# A nanobody against a Desulfosporosinus 3D domain-containing protein

The nanobody covered a surface of β-strands and neighbouring loops, mixing hydrophobic, polar and charged side chains, on a 3D domain-containing protein from Desulfosporosinus.

Target: MGGLRPNLVVLFDTLPIGARVIVGTDSSEWVGNYGGVIDGVLFLTNARLFSNVGNPIDGIQSVVRIPIINLQYVSY

Starting nanobody: DVQLQASGGGSVQAGGSLRLSCVASQNINEHQLIGWYRQVPGSQRERVALIAGDYEIYAGSVEGRFTISRDNAKNSIYLQMNNLKPEDSAVYYCRAAGADHYWGQGTQVTVSS

This is the structural model for those sequences.
Amino acid sequence: MGGLRPNLVVLFDTLPIGARVIVGTDSSEWVGNYGGVIDGVLFLTNARLFSNVGNPIDGIQSVVRIPIINLQYVSY
Amino acid sequence: DVQLQASGGGSVQAGGSLRLSCVASQNINEHQLIGWYRQVPGSQRERVALIAGDYEIYAGSVEGRFTISRDNAKNSIYLQMNNLKPEDSAVYYCRAAGADHYWGQGTQVTVSS
């Protein structure tokens, strides 16, 4: 499994707050509104969890925190 | 709405090659995830190859044999599949995503020994 980690800091510095994004890990995807990165942790608002093939798993959560070290890709 | 149409599947002998194509109804920009997934009947769909920005991600079972690419001038996504094996037989689905998910219909790949 290859990773997509380089330049995530640069991407997140340029992404406007509120932008709707998909972020992926090994096992899951989150769809939510970009809320910033603090101390290596990505914040998403109004976020929903999906399987890593895009099937919904759960309902909408107000705030989700995801360590950026766990991210493989970001799509927007 | 983006519509995706996949093609290029078929039957080949083990060791052979196929190139899958997926044409999008709208332009695909460099920030959008593009990917190929596959499913064998009775199993869950699995990720095969993704491209996001400058990076490509492959399932371990296809690394070194499959290459994902895009041609933005033709609004197209490709999967070059070399040295095919019987375990690569599946229905292959293309995907393009931005903030939304868009899926193509599947194309069947059958590899005989």

Every structure and outcome here was predicted by computation, and none was measured. In each round a script made substitutions in the template, the best nanobody so far. Numbering is sequential along each chain and follows no antibody scheme. The starting design had no reliable binding pose.

## Round 1

Tyr55 to Thr in CDR2 and Arg95 to Thr in CDR3 lowered predicted affinity. Neither design docked convincingly, so contacts could not explain why.

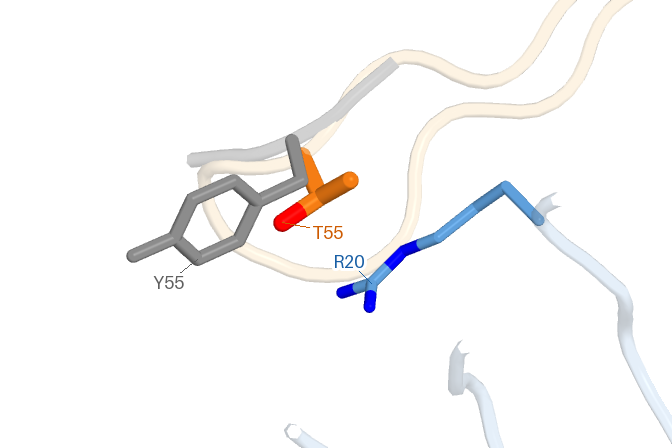
Tyr55 to Thr near target Arg20, with the old side chain gray, the new one orange and the target blue. Throughout, dashed lines are the polar contacts of just the one model drawn; a bond that most other predictions lack is treated as absent in the text.

## Round 2

His31 to Ile in CDR1 and His101 to Lys in CDR3 scored below the template. Exchanging the imidazoles for a hydrocarbon and a positive charge left the pose unresolved.

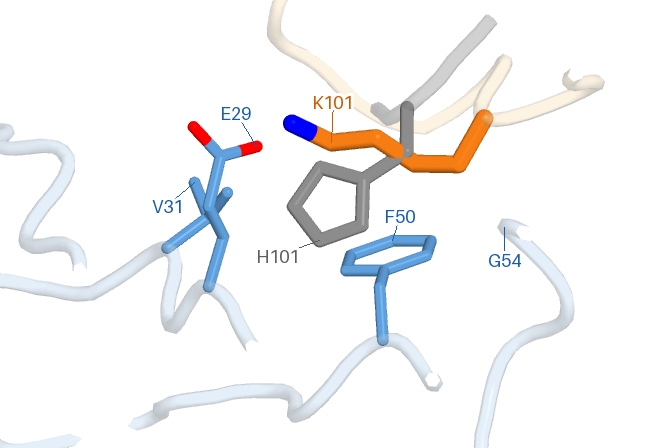
His101 to Lys with target Glu29, Val31, Phe50 and Gly54.

## Round 3

Leu33 to Asn in CDR1 and Ala97 to Thr in CDR3 gave a predicted loss. Both added polarity, and no dependable interface emerged.

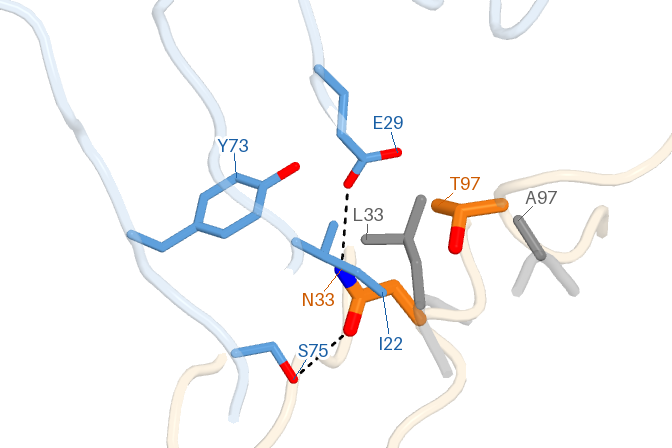
Leu33 to Asn and Ala97 to Thr with target Ile22, Glu29, Tyr73 and Ser75.

## Round 4

With Tyr55 to Trp and Arg95 to Lys, the modelled interaction got weaker. Aromatic character and charge were preserved, but placement stayed uncertain.

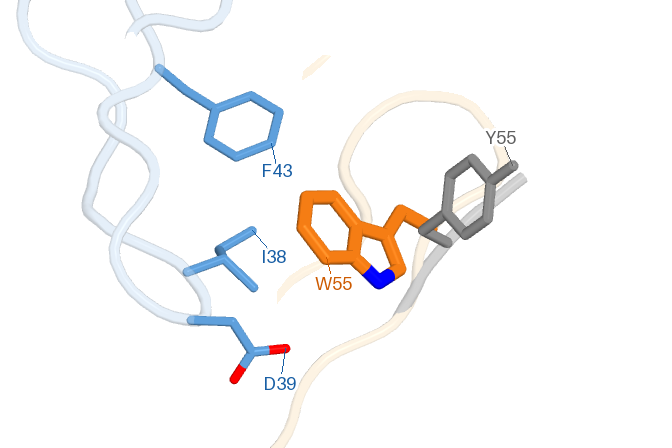
Tyr55 to Trp with target Ile38, Asp39 and Phe43.

## Round 5

Tyr58 to Glu in CDR2 and Ala99 to Phe in CDR3 left predicted affinity about level. The pose remained unsettled, and neither was kept.

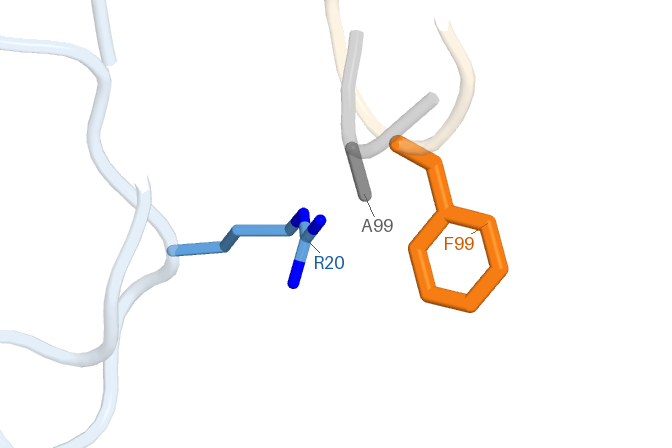
Ala99 to Phe with target Arg20.

## Round 6

Leu33 to Val, Leu50 to Phe in CDR2 and Asp100 to Ser in CDR3 scored below the template, still the starting sequence. There were no trustworthy contacts to interpret.

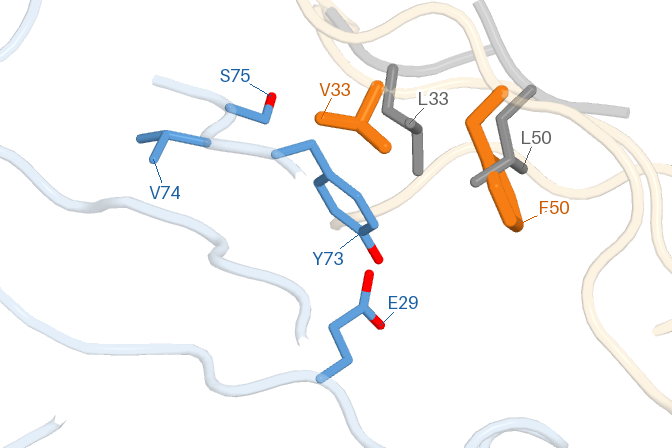
Leu33 to Val and Leu50 to Phe with target Glu29, Tyr73, Val74 and Ser75.

## Round 7

Gln32 to Met in CDR1 and Asp54 to Gly in CDR2 raised predicted affinity and were kept. A credible pose appeared, although Met32 only grazed target Ser75 and Tyr76, and Gly54 made no consistent contact. Removing a charge or freeing the CDR2 backbone may have helped, but neither substitution was tested alone.

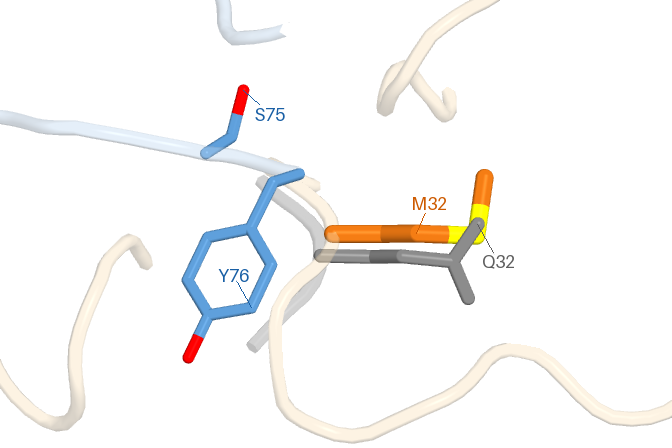
Gln32 to Met with target Ser75 and Tyr76.

## Round 8

Glu56 to Pro in CDR2 and Ala99 to Asp brought a predicted gain and entered the template. Pro56 brushed target Leu4, where Glu had no stable contact, while Asp99 touched target Arg20 more lightly than Ala had.

The pose shifted. Binder Leu33 reached target Ile22, binder Ile57 left target Gln72, and binder His31 traded a backbone-to-backbone hydrogen bond with target Tyr76 for new bonds to Ser75 and the Tyr76 backbone. Proline's rigidity may have favored this arrangement.

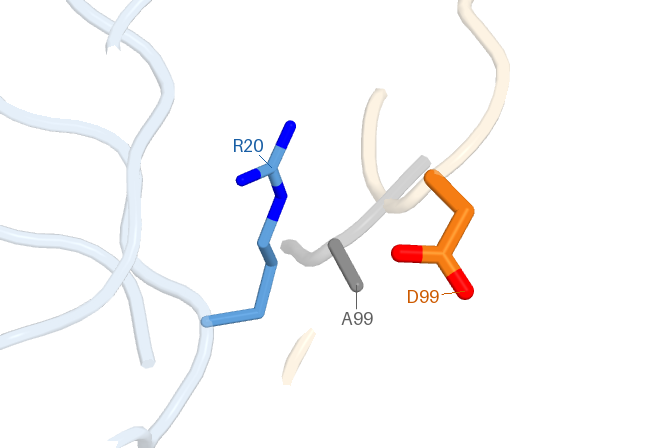
Ala99 to Asp with target Arg20.

## Round 9

Met32 to Tyr, with Ile57 to Met and Tyr58 to Asp in CDR2, weakened the modelled interaction. Position 32 still skimmed target Ser75, and position 57 kept target Tyr73 while exchanging Met1 for Gln72. Asp58 lost the backbone hydrogen bond to target Gly2, and the binder's framework Arg47 lost its bonds to target Thr25 and Asp26. New bonds to target Val74 and Ser75 apparently did not compensate.

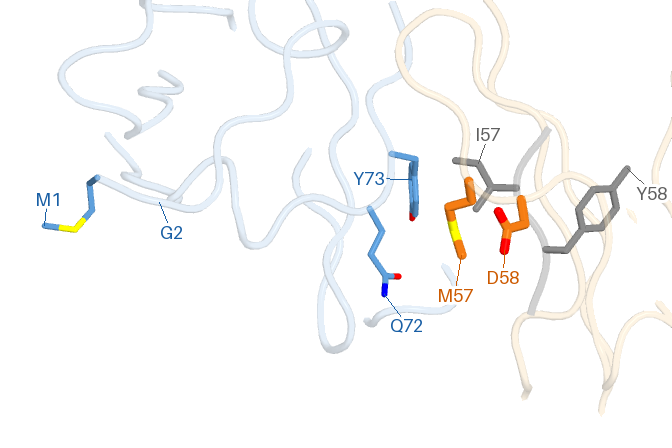
Ile57 to Met and Tyr58 to Asp with target Met1, Gly2, Gln72 and Tyr73.

## Round 10

After Tyr55 to Val and Arg95 to Tyr, predicted affinity fell sharply. Tyr55 had rested against target Pro6, and Arg95 had formed a salt bridge with target Glu29. Removing that ring and charge together may explain why the variant no longer docked reliably.

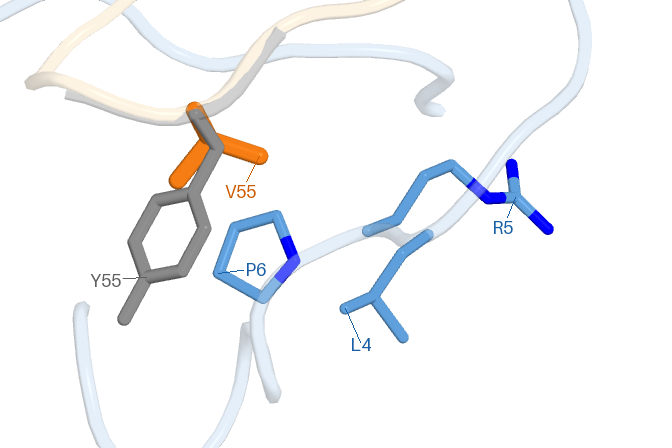
Tyr55 to Val with target Leu4, Arg5 and Pro6.

## Round 11

Gly98 to Asn and His101 to Asp, both in CDR3, scored below the template. Position 98 still grazed target Ile22, but position 101 gave up packing against target Phe50 for a faint touch on Gly54. A carboxylate probably suited that aromatic surface poorly. Binder Tyr37 also lost target Val53.

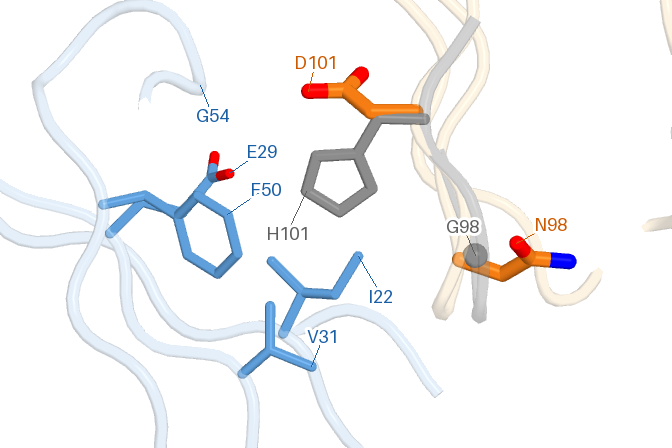
His101 to Asp and Gly98 to Asn with target Ile22, Glu29, Val31, Phe50 and Gly54.

## Round 12

Ile57 to Leu and Gly98 to Asn strengthened the modelled interaction and were carried forward. Leu57 retained target Met1 and Tyr73 and added Gly2, Gly3 and Arg5, suggesting that its branching fitted the N-terminal loop better. Asn98 lightly touched target Val31 as well as Ile22; having also accompanied a loss, its contribution remained unclear.

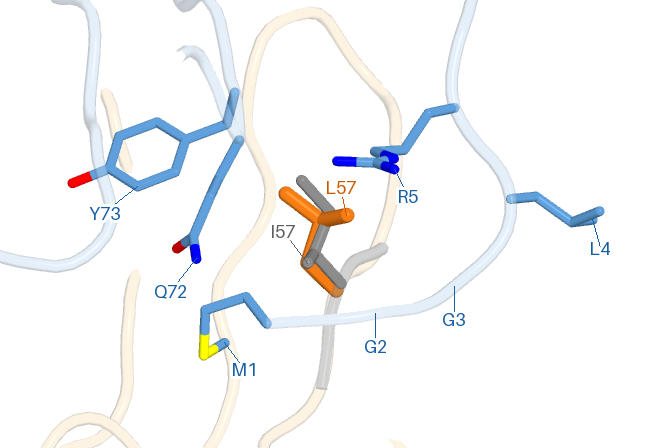
Ile57 to Leu with target Met1 through Arg5, Gln72 and Tyr73.

## Round 13

Leu33 to Val and Arg95 to Tyr produced a large predicted loss. The shorter Val33 kept target Ile22 and Tyr73 but lost both packing and a backbone hydrogen bond with Ser75. Tyr95 replaced the salt bridge to target Glu29 with a hydrogen bond. Either change could have been costly.

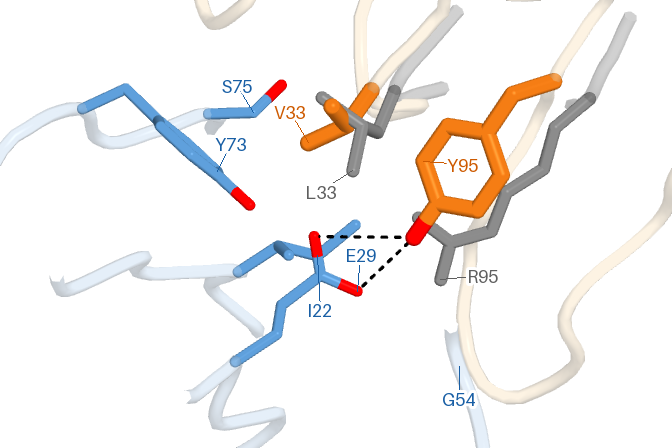
Leu33 to Val and Arg95 to Tyr with target Ile22, Glu29, Tyr73 and Ser75.

## Round 14

Tyr55 to Phe, Leu57 to Tyr and Arg95 to Lys scored far below the template. Tyr55 had lain along target Leu4, Arg5 and Pro6, whereas Phe merely brushed Asn7. Tyr57 lost target Met1 through Gly3 and picked up Gln72. Lys95 preserved the salt bridge to target Glu29, so a looser hold on the N-terminal loop was a plausible cause.

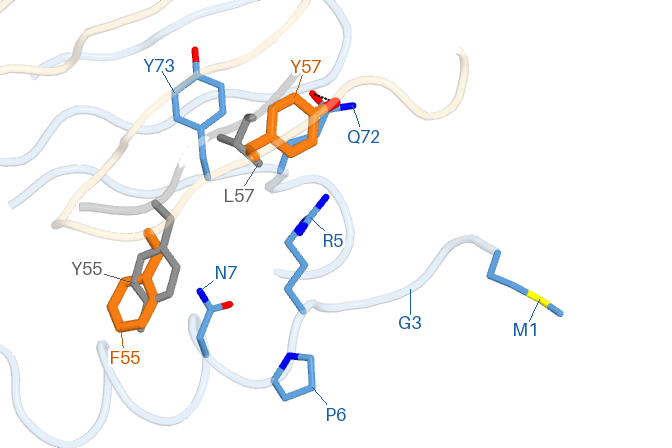
Leu57 to Tyr and Tyr55 to Phe with target Met1, Arg5, Pro6, Asn7 and Tyr73.

## Round 15

Leu33 to His and Tyr58 to Leu made the modelled interaction much weaker. Leu33 had nestled against target Ile22, Tyr73 and Ser75, and the Tyr58 backbone had bonded to target Gly2. A polar ring may have fitted position 33 badly, but the variant had no dependable pose to check.

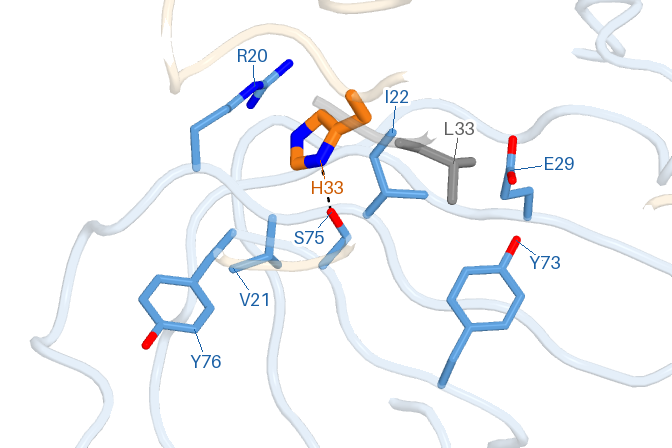
Leu33 to His with target Ile22, Glu29, Tyr73 and Ser75.

## Round 16

With Leu33 to Asn, Tyr55 to Val and Asn98 to Trp, predicted affinity fell steeply. Asn33 hydrogen-bonded to target Glu29 and Ser75 but lost leucine's packing, and Val55 held only target Leu4. Trp98 spread over target Arg20, Ile22, Ser75 and Tyr76, well beyond asparagine's light touch, yet this did not rescue the combination.

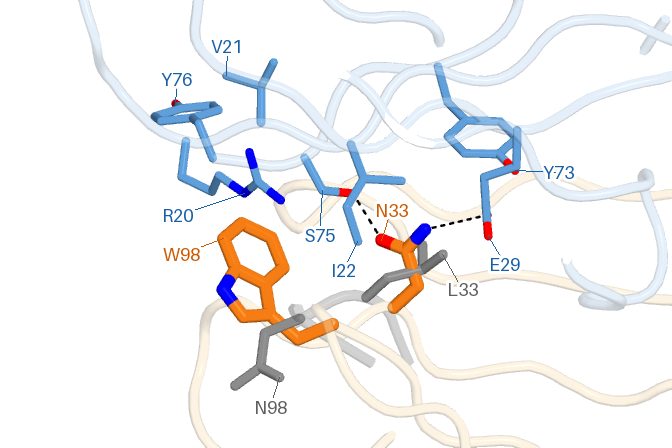
Leu33 to Asn and Asn98 to Trp with target Arg20, Ile22, Glu29, Ser75 and Tyr76.

## Round 17

Leu33 to Met and Arg95 to His gave a heavy predicted loss, and the pose became uncertain. Short and mostly neutral, histidine was unlikely to replace arginine opposite target Glu29, and methionine may not have matched leucine's fit against target Ile22 and Tyr73.

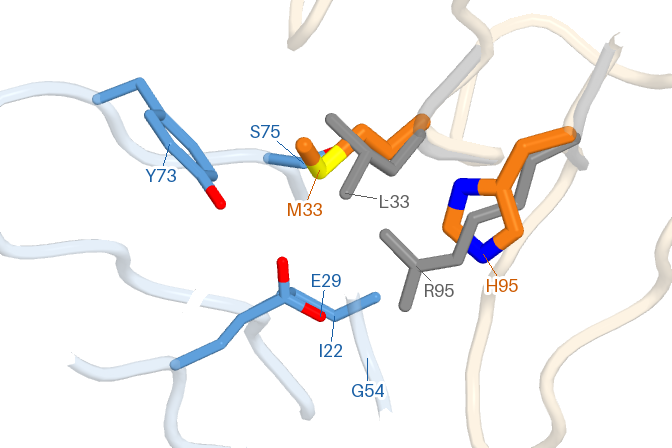
Leu33 to Met and Arg95 to His with target Ile22, Glu29, Tyr73 and Ser75.

## Round 18

Tyr58 to Trp, Ala59 to Phe in CDR2 and His101 to Met raised predicted affinity and were kept. Trp58 preserved the backbone bond to target Gly2 and added packing against Gly2 and Gly3. Phe59 pressed against target Met1 and Tyr73, where Ala had only grazed Met1, while binder Arg47, Leu50 and Leu57 withdrew from Met1. Met101 retained target Phe50 but lost Gly54.

Binder Pro56 also gained a backbone bond to target Leu4, and binder Arg47 a salt bridge to target Asp26. The added aromatic surface may have seated the N-terminal loop better, though no substitution was isolated.

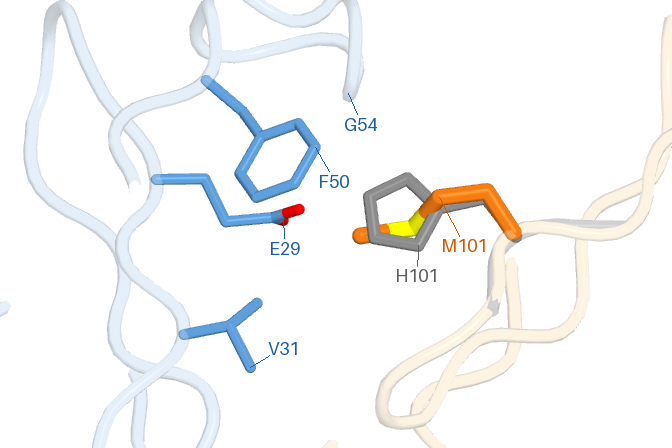
His101 to Met with target Glu29, Val31, Phe50 and Gly54.

## What the target wants

The round 18 design was the best overall, scoring far above the start with a confidently predicted interface. It carried Met32, Gly54, Pro56, Leu57, Trp58, Phe59, Asn98, Asp99 and Met101.

Final nanobody: DVQLQASGGGSVQAGGSLRLSCVASQNINEHMLIGWYRQVPGSQRERVALIAGGYPLWFGSVEGRFTISRDNAKNSIYLQMNNLKPEDSAVYYCRAANDDMYWGQGTQVTVSS

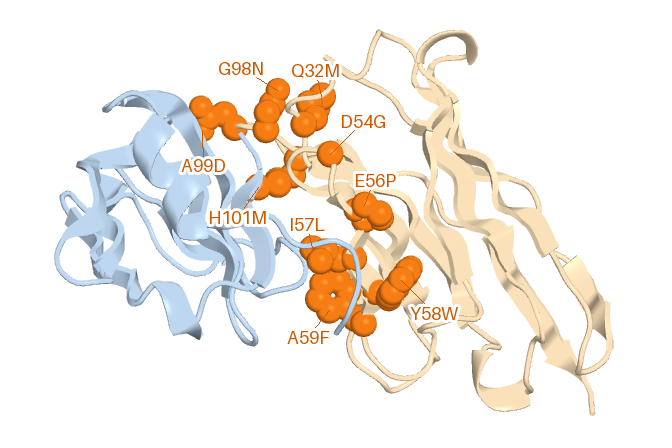
The final complex, with the target pale blue, the binder pale orange and side chains that differ from the start as orange spheres.

The predictions favored a hydrophobic centre, with binder Leu33 against target Ile22, Tyr73 and Ser75, and binder Leu50, Ala52, Leu57 and Phe59 around the same tyrosine. Along the target's N-terminal loop they favored CDR2 rings, Tyr55, Trp58 and Phe59, with backbone hydrogen bonds from positions 56 and 58.

Complementary charges completed the modelled interface: binder Arg95, Arg47 and Asp99 paired with target Glu29, Asp26 and Arg20 respectively. Binder His31 hydrogen-bonded to the target's C-terminal end, and an uncharged side chain at binder position 101 suited target Phe50.

The predictions argued against replacing binder Leu33, Tyr55 or Arg95, even conservatively, and against Asp at 58 or a charge at 101. Every such variant scored below its template, although each carried other substitutions, so the individual preferences remain inferences.